Biochemist: The target is a ferritin/DPS domain-containing protein from Candidatus Paracaedibacteraceae: MIIDIGIDKKGRKVVVDAALRVLADTFILSLKTRNYHWNITGIHFKYLHEFFQEIYESLDAAGDEIAERIRALGFYCPASYTEFMAISAIKEEKGSLESMDMVRRLVLDIELLIRRTNEVKTVALSVDDDATADLMIGRLQELGKFAWMLRSHLE

The starting minibinder has 64 residues: QEDESEEIIRLIAEFVNFLRENGYDPEEIRKIIRDILDAAEDDVEARIERIREFIEKFKEEKAQ

In silico complex, binder last:
């Protein structure tokens, strides 16, 4: 059955290709934030331990929403870390870090994700995919709040 | 689904922003982007080159 939602296949494909990168970033960053949640120590432990959990739970919920939007646009949604690693711009975390280095790296990663999410929004609007653009706008609002709150720990 | 797909996305997003900054309304932008997508090749490298050529020609014609 042919999808007929007012966006042709070429338009839906370019949106999906853009959204897949944000999906991959979201899953990689979720695990990276869990790494910080598990390994955080020091004077800020209680607040950051809990705040990192809020962040990765938000990223997990977003991953589901983005993946389902890709499916609604009529394309296969990859669901393996090998495929995500191939297209994500987020670098995995290895080794131990001090708490403020975790925060610093998370701010940079969230800002990178914000920029890539903006690209998806722009592409979606350009092909009349308001539903995908609206999803991205919601992501931008939440990511922006997290970036601000994290940055506030850094002076 | 690699670095080249990211280049296509970046080029399109940058061009849309250029069009907005130059006074094109959303419907005009959608028509222009549809022309780009309709002209694109199946080979990713060829698609990137076609998109670049389209954008350059568009900007050249607007400058006249």
């Amino acid at each position: 059955m042919i999808i007929d939602i007012g966006i042709d296949k070429k338009g839906r494909k370019v949106v999906v290709d853009a959204a897949l990168r944000v999906l991959a970033d979201t899953f990689i960053l979720s695990l990276k934030t869990r790494n910080y949640h598990w390994n955080i120590t020091g004077i800020h432990f209680k607040y950051l331990h809990e705040f990192f959990q809020e962040i990765y739970e938000s990223l997990d919920a977003a991953g589901d929403e983005i993946a389902e939007r890709i499916r609604a646009l009529g394309f296969y949604c990859p669901a393996s870390y090998t495929e995500f690693m191939a297209i994500s711009a987020i670098k995995e975390e290895k080794g131990s870090l001090e708490s403020m280095d975790m925060v610093r790296r998370l701010v940079l990663d969230i800002e990178l994700l914000i920029r890539r999410t903006n690209e998806v929004k722009t592409v979606a609007l350009s092909v009349d995919d308001d539903a995908t653009a609206d999803l991205m706008i919601g992501r931008l609002q939440e990511l922006g709040k997290f970036a601000w709150m994290l940055r506030s720990h850094l002076e | 689904q690699e670095d080249e797909s990211e280049e296509i996305i970046r080029l399109i997003a940058e061009f849309v922003n250029f069009l907005r900054e130059n006074g094109y309304d959303p419907e005009e932008i959608r028509k222009i982007i549809r022309d780009i997508l309709d002209a694109a090749e199946d080979d990713v490298e060829a698609r990137i080159e076609r998109i670049r050529e389209f954008i350059e020609k568009f900007k050249e014609e607007k400058a006249q």

Where do they meet?

Structural biologist: On a mostly helical surface. In the binder's first helix, E2 and E6 meet target R21, with E6 also pairing with R116, while I9, A13 and V16 lie along target D17, A18, E119, T122 and S126. The second helix reaches target S126, D128 and K10. All structures and binding changes here are computed, not measured. Each step compares a binder variant with the parent sequence, the best so far.

Biochemist: With E to F at position 6, I to T at 9 and A to K at 40, would the binder hold on more firmly?

Structural biologist: No, less firmly, by prediction. No reliable pose emerges. Phenylalanine cannot replace E6's salt bridge to target R116, and threonine offers less nonpolar surface to target A18.

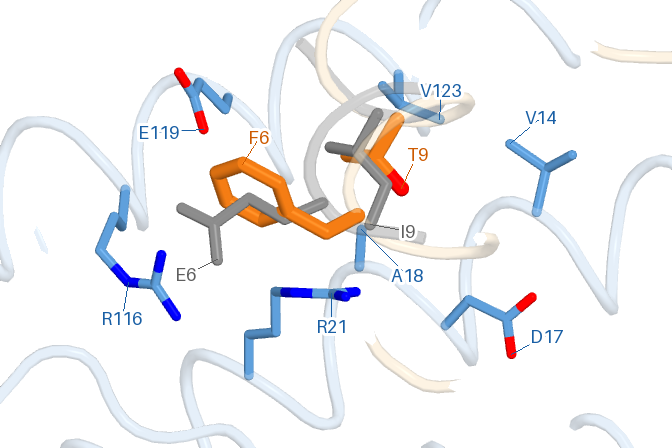
I to T at 9 and E to F at 6 near target A18, R21 and R116, with old side chains gray, new ones orange and target residues blue. The close-ups each come from a single predicted structure, whose polar contacts are dashed; only those that persist from model to model count as bonds in the text.

Biochemist: How would E to V at position 6 and A to S at 13 change the interaction?

Structural biologist: They are predicted to weaken it greatly, leaving the pose uncertain. The acid goes again, and a hydroxyl arrives where alanine rests against target E119 and T122.

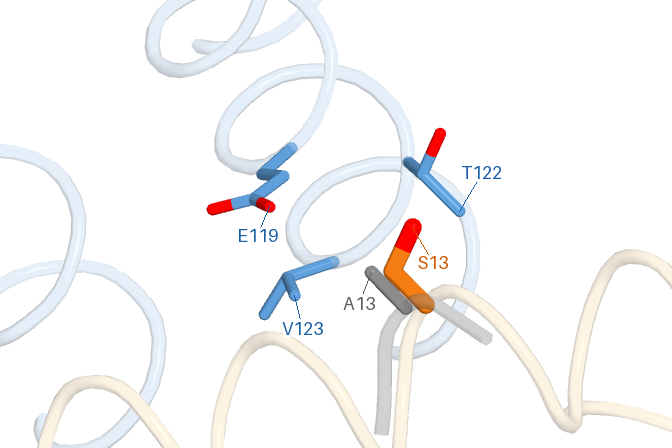
A to S at 13 beside target E119, T122 and V123.

Biochemist: Are E to H at position 2 and E to P at 6 an upgrade?

Structural biologist: No, a predicted downgrade, with no dependable pose. Both acids near target R21 disappear, and proline may also distort the first helix.

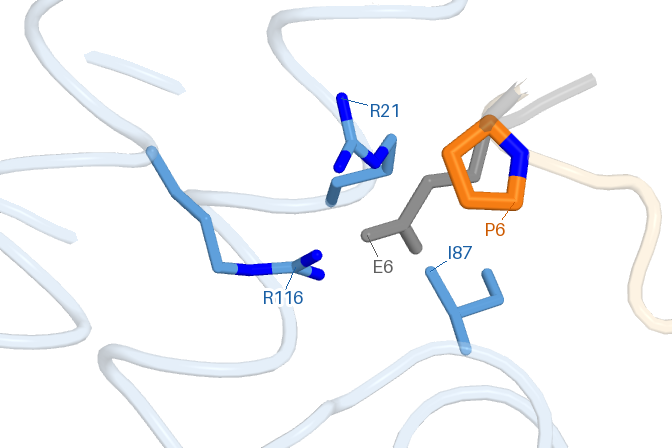
E to P at 6 beside target R21 and R116.

Biochemist: Is complex formation favoured by E to R at position 6 and A to F at 13?

Structural biologist: Strongly disfavoured, in the model, which cannot place the binder confidently. Arginine would face the like charges of target R21 and R116, and phenylalanine probably crowds alanine's spot.

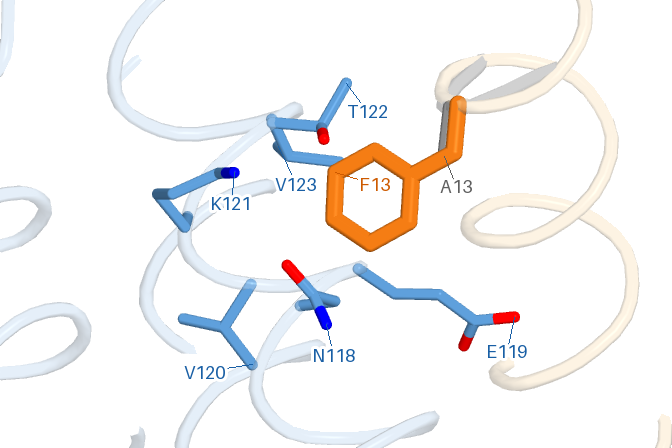
A to F at 13, overlaid on the earlier pose, near target E119 and T122.

Biochemist: Would S to I at position 5 with V to D at 44 be preferred over the parent sequence?

Structural biologist: Yes, it is predicted to bind better, and both swaps stay. Serine only grazes target R21, whereas isoleucine lies against R21 and D17, although binder I9 loses D17. Binder D44 makes no stable contact, so the added packing is the likelier cause.

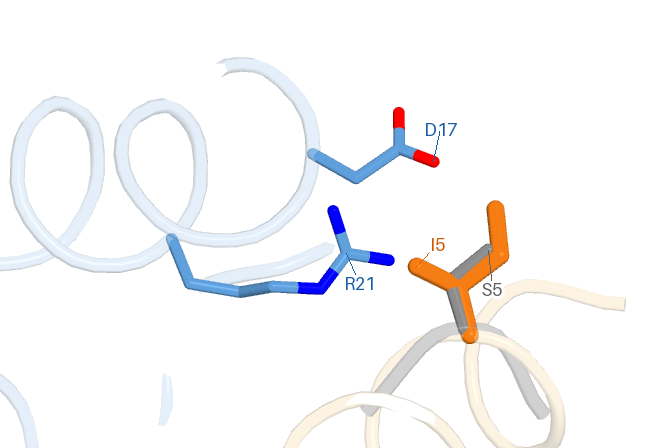
S to I at 5 beside target D17 and R21.

Biochemist: Would I to V at position 9 and D to H at 42 tighten the hold?

Structural biologist: No, the predicted hold is looser. Valine touches target D17 and R21 as well as A18, but binder I5 loses R21. Position 42 only brushes target K13 either way. These contacts don't clearly explain the decline.

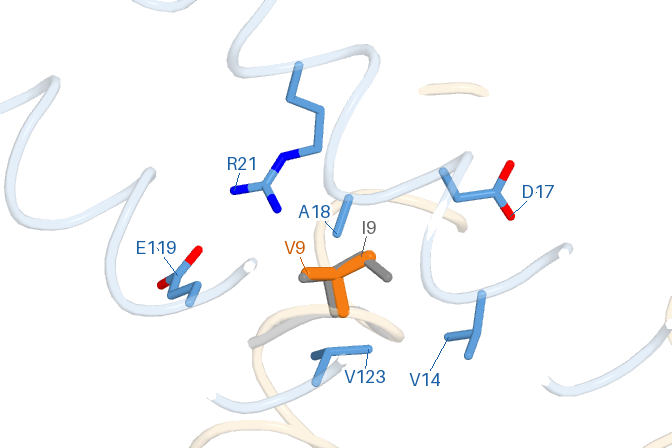
I to V at 9 near target D17, A18 and R21.

Biochemist: What do E to Q at position 6, N to R at 17, I to V at 29 and R to Y at 30 do?

Structural biologist: They weaken predicted binding sharply, and no trustworthy pose remains. Glutamine keeps glutamate's shape but cannot form its salt bridges to target R21 and R116. That suggests charge matters, though three other swaps cloud the comparison.

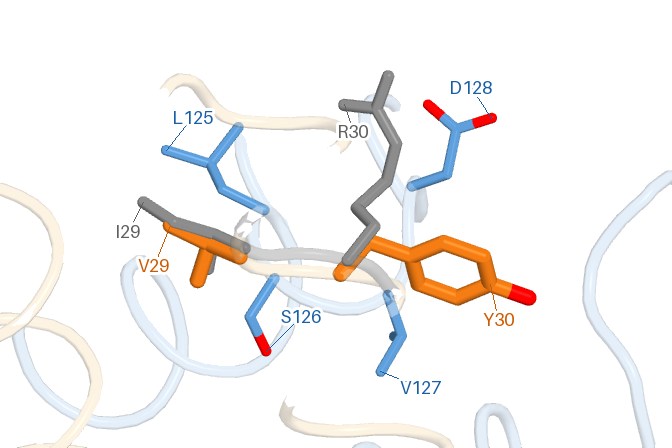
R to Y at 30 and I to V at 29, overlaid on the earlier pose, near target S126 and D128.

Biochemist: Are E to R at position 2, R to F at 30, E to D at 41 and D to N at 42 an upgrade?

Structural biologist: No, a large predicted downgrade. Binder R2 hydrogen-bonds to target I87's backbone, giving up E2's bonds to R21. Binder F30 trades target S126 and D128 for V127, perhaps a poor exchange at this polar edge. A new salt bridge from binder D41 to target K10 evidently doesn't compensate.

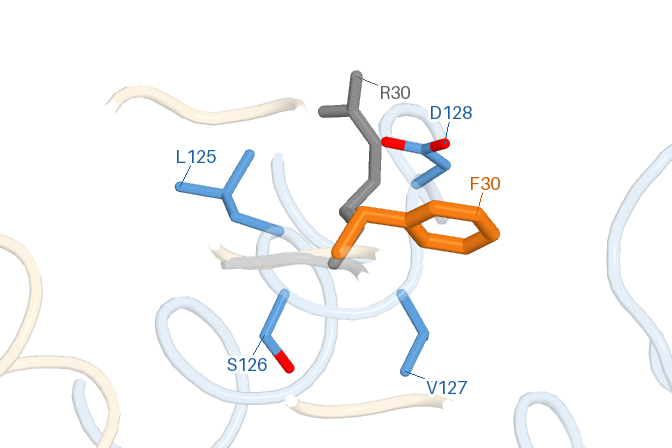
R to F at 30 beside target S126, V127 and D128.

Biochemist: Do E to D at position 6, R to Q at 30 and I to V at 33 favour the complex?

Structural biologist: They do in the model, and all three carry forward. The shorter acid keeps both salt bridges, to target R21 and R116. Glutamine still lies against target S126 and D128 and adds a hydrogen bond to L125's backbone. Valine settles onto S126, which isoleucine only skims. Any of them could contribute.

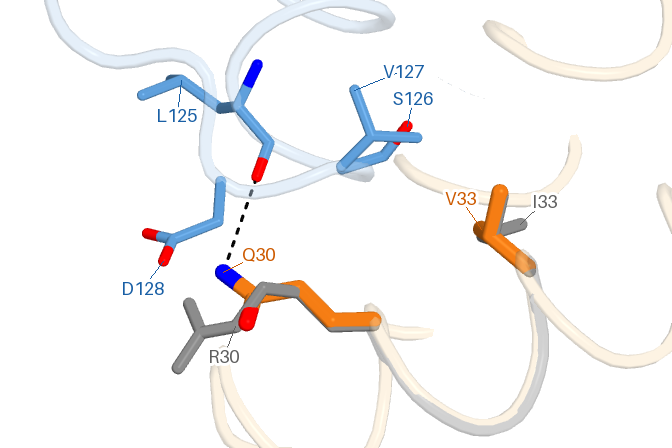
R to Q at 30 and I to V at 33 beside target L125, S126 and D128.

Biochemist: Would a variant with D to S at position 25, P to K at 26, R to L at 50 and E to A at 60 be preferred?

Structural biologist: Yes, it binds better by prediction and becomes the parent sequence. Lysine forms a salt bridge with target D130, where proline has no lasting contact. The other three stay off the interface, though they could act through the fold.

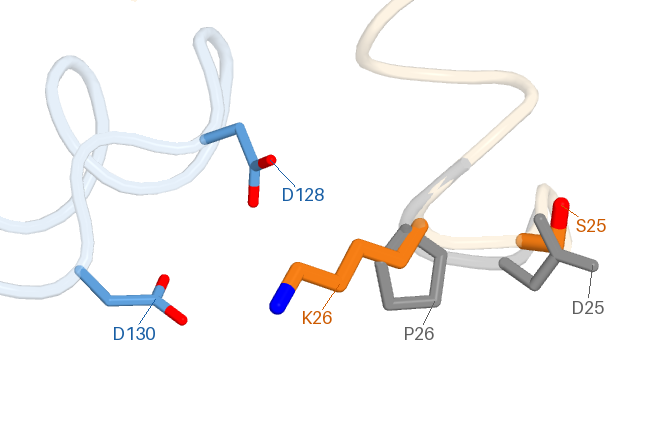
P to K at 26 and D to S at 25 near target D128 and D130.

Biochemist: With E to R at position 2 and R to H at 10, is the hold firmer?

Structural biologist: No, about as firm as before in the model, so neither is kept. Position 2 shifts from target A86 to I87, and histidine gains a hydrogen bond to target E119, without evident benefit.

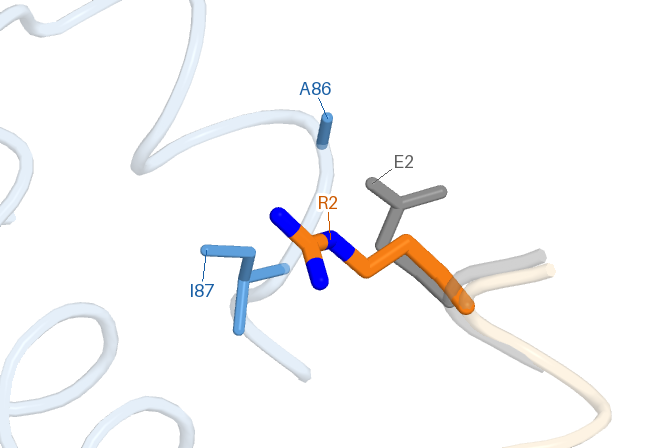
E to R at 2 beside target A86 and I87.

Biochemist: How would Q to D at position 1, I to L at 12 and E to Q at 53 affect the interaction?

Structural biologist: They likely wouldn't change it, the model says, and the parent sequence stands. Leucine fits against target V123, which isoleucine hardly reaches, but binder D38 and E41 lose their salt bridges to target K10. Gain and loss may cancel.

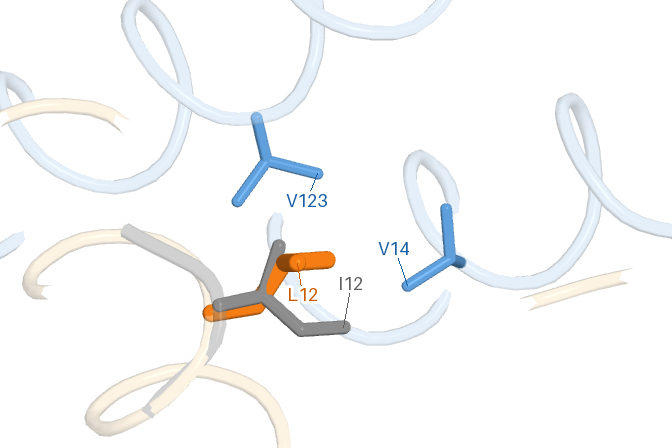
I to L at 12 near target V14 and V123.

Biochemist: Are V to L at position 16 and K to R at 26 an upgrade?

Structural biologist: No, a predicted downgrade. Leucine adds target V123 to T122 and S126, and arginine pairs with target D128 as well as D130. But binder A13 loses T122, Q30 loses D128 and E41 loses K10. The larger side chains may unseat their neighbours.

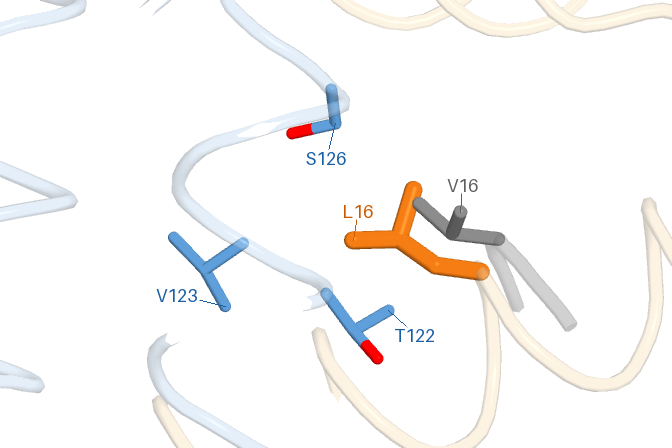
V to L at 16 beside target T122, V123 and S126.

Biochemist: Is the complex favoured by V to S at position 33 and L to E at 37?

Structural biologist: It is heavily disfavoured in the prediction. Serine nearly loses target S126, and glutamate scarcely meets target K10 and V14, both of which leucine covers. Even beside a lysine, nonpolar packing seems more useful here than an opposite charge.

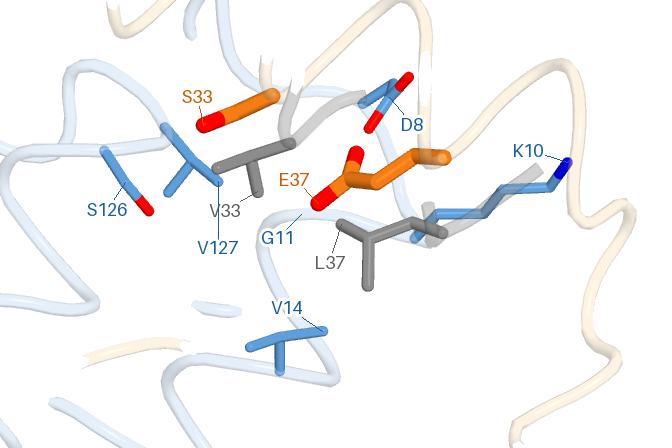
L to E at 37 and V to S at 33 near target K10, V14 and S126.

Biochemist: Would D to R at position 6, R to Q at 20, I to E at 29 and E to Q at 41 beat the parent sequence?

Structural biologist: No, the parent is predicted to bind far better, and the variant has no convincing pose. It removes the acids that pair with target R21, R116 and K10, and again aims arginine at arginines.

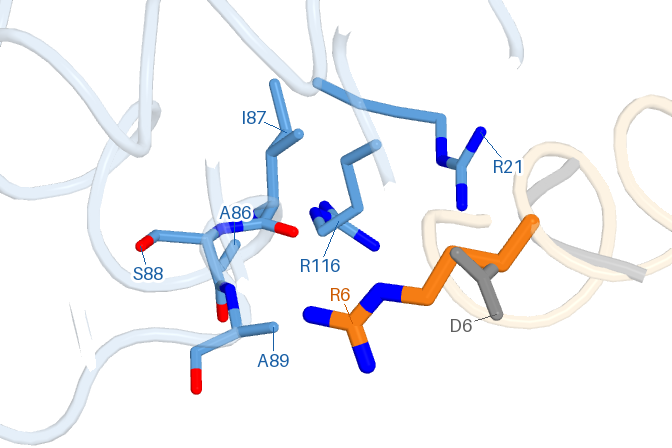
D to R at 6, overlaid on the earlier pose, near target R21 and R116.

Biochemist: Would E to P at position 2 and D to G at 42 make the hold firmer?

Structural biologist: Yes, firmer by prediction, and both are kept. Proline rests on target A86 as glutamate does, and glycine drops a faint contact with target K13. The contacts don't explain the gain, though proline can suit a helix's start and glycine a loop.

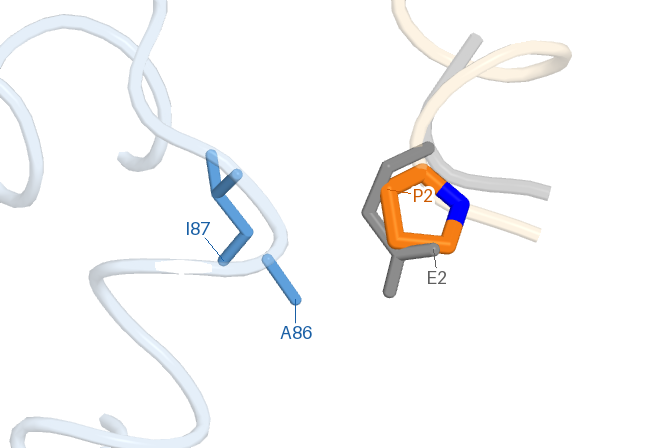
E to P at 2 beside target A86 and I87.

Biochemist: How would D to S at position 6, I to A at 9, K to H at 26 and V to N at 33 change things?

Structural biologist: They would greatly weaken predicted binding, leaving the pose unresolved. Serine cannot make the salt bridges to target R21 and R116, and alanine is probably too small to span D17, A18 and R21. The contacts with target D130 and S126 are also at risk.

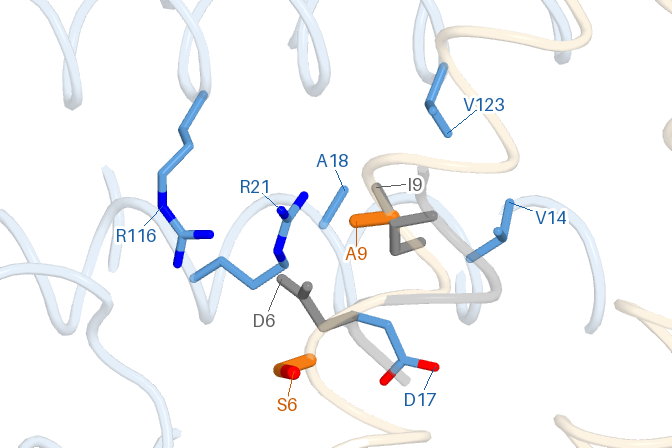
I to A at 9 and D to S at 6, overlaid on the earlier pose, near target A18, R21 and R116.

Biochemist: Are D to W at position 6, I to M at 9, I to V at 29 and L to M at 37 an upgrade?

Structural biologist: No, a steep predicted downgrade, without a credible pose. Three swaps stay nonpolar, but tryptophan puts uncharged bulk where aspartate bridges target R21 and R116, making it my main suspect.

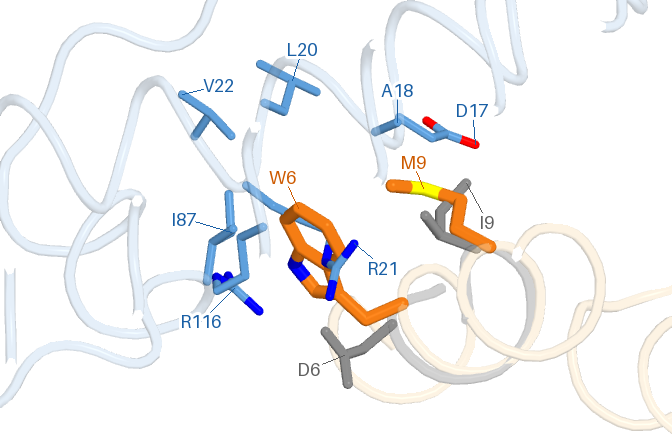
D to W at 6 and I to M at 9, overlaid on the earlier pose, near target A18, R21 and R116.

Biochemist: Is complex formation favoured by I to T at position 8 and I to L at 12, 48 and 51?

Structural biologist: Favoured, the model says, and all four stay. Binder L12 again meets target V123, and D44 gains a salt bridge to target K13, though K26 loses target D130. Since L12 also appears in a neutral step, the three swaps off the interface may help by repositioning the helices.

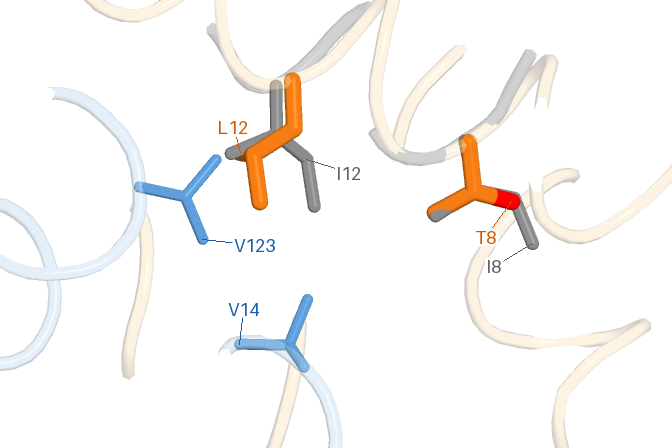
I to L at 12 and I to T at 8 near target V14 and V123.

Biochemist: Which design comes out best overall?

Structural biologist: That one, with a confidently modelled interface and far better predicted binding than the start: QPDEIDETIRLLAEFVNFLRENGYSKEEIQKIVRDILDAAEGDDEARLELLREFIEKFKAEKAQ

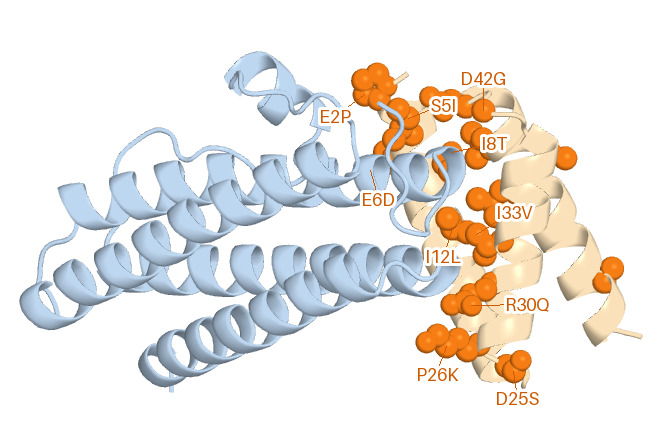
The final complex, with the target pale blue, the binder pale orange and side chains that differ from the start as orange spheres.

Biochemist: So what does this target want from a binder?

Structural biologist: The predictions favour an acid at binder position 6, facing target R21 and R116. Every variant without one loses a reliable pose, though each carries other swaps too. They favour nonpolar packing from binder I5 and I9 around target D17, A18 and R21, from L12 on target V123, and from L37 on target K10 and V14, with compact residues at 13 and 16 against target T122.

At the edges, the best design uses glutamine at 30 to bond with target L125's backbone, and pairs binder D38, D44 and R47 with target K10, K13 and D17, respectively. The predictions argue against neutral or positive residues at 6, extra bulk at 13 or 16, aromatics at 30, and polar replacements at 33 and 37, though that evidence all comes from combined swaps.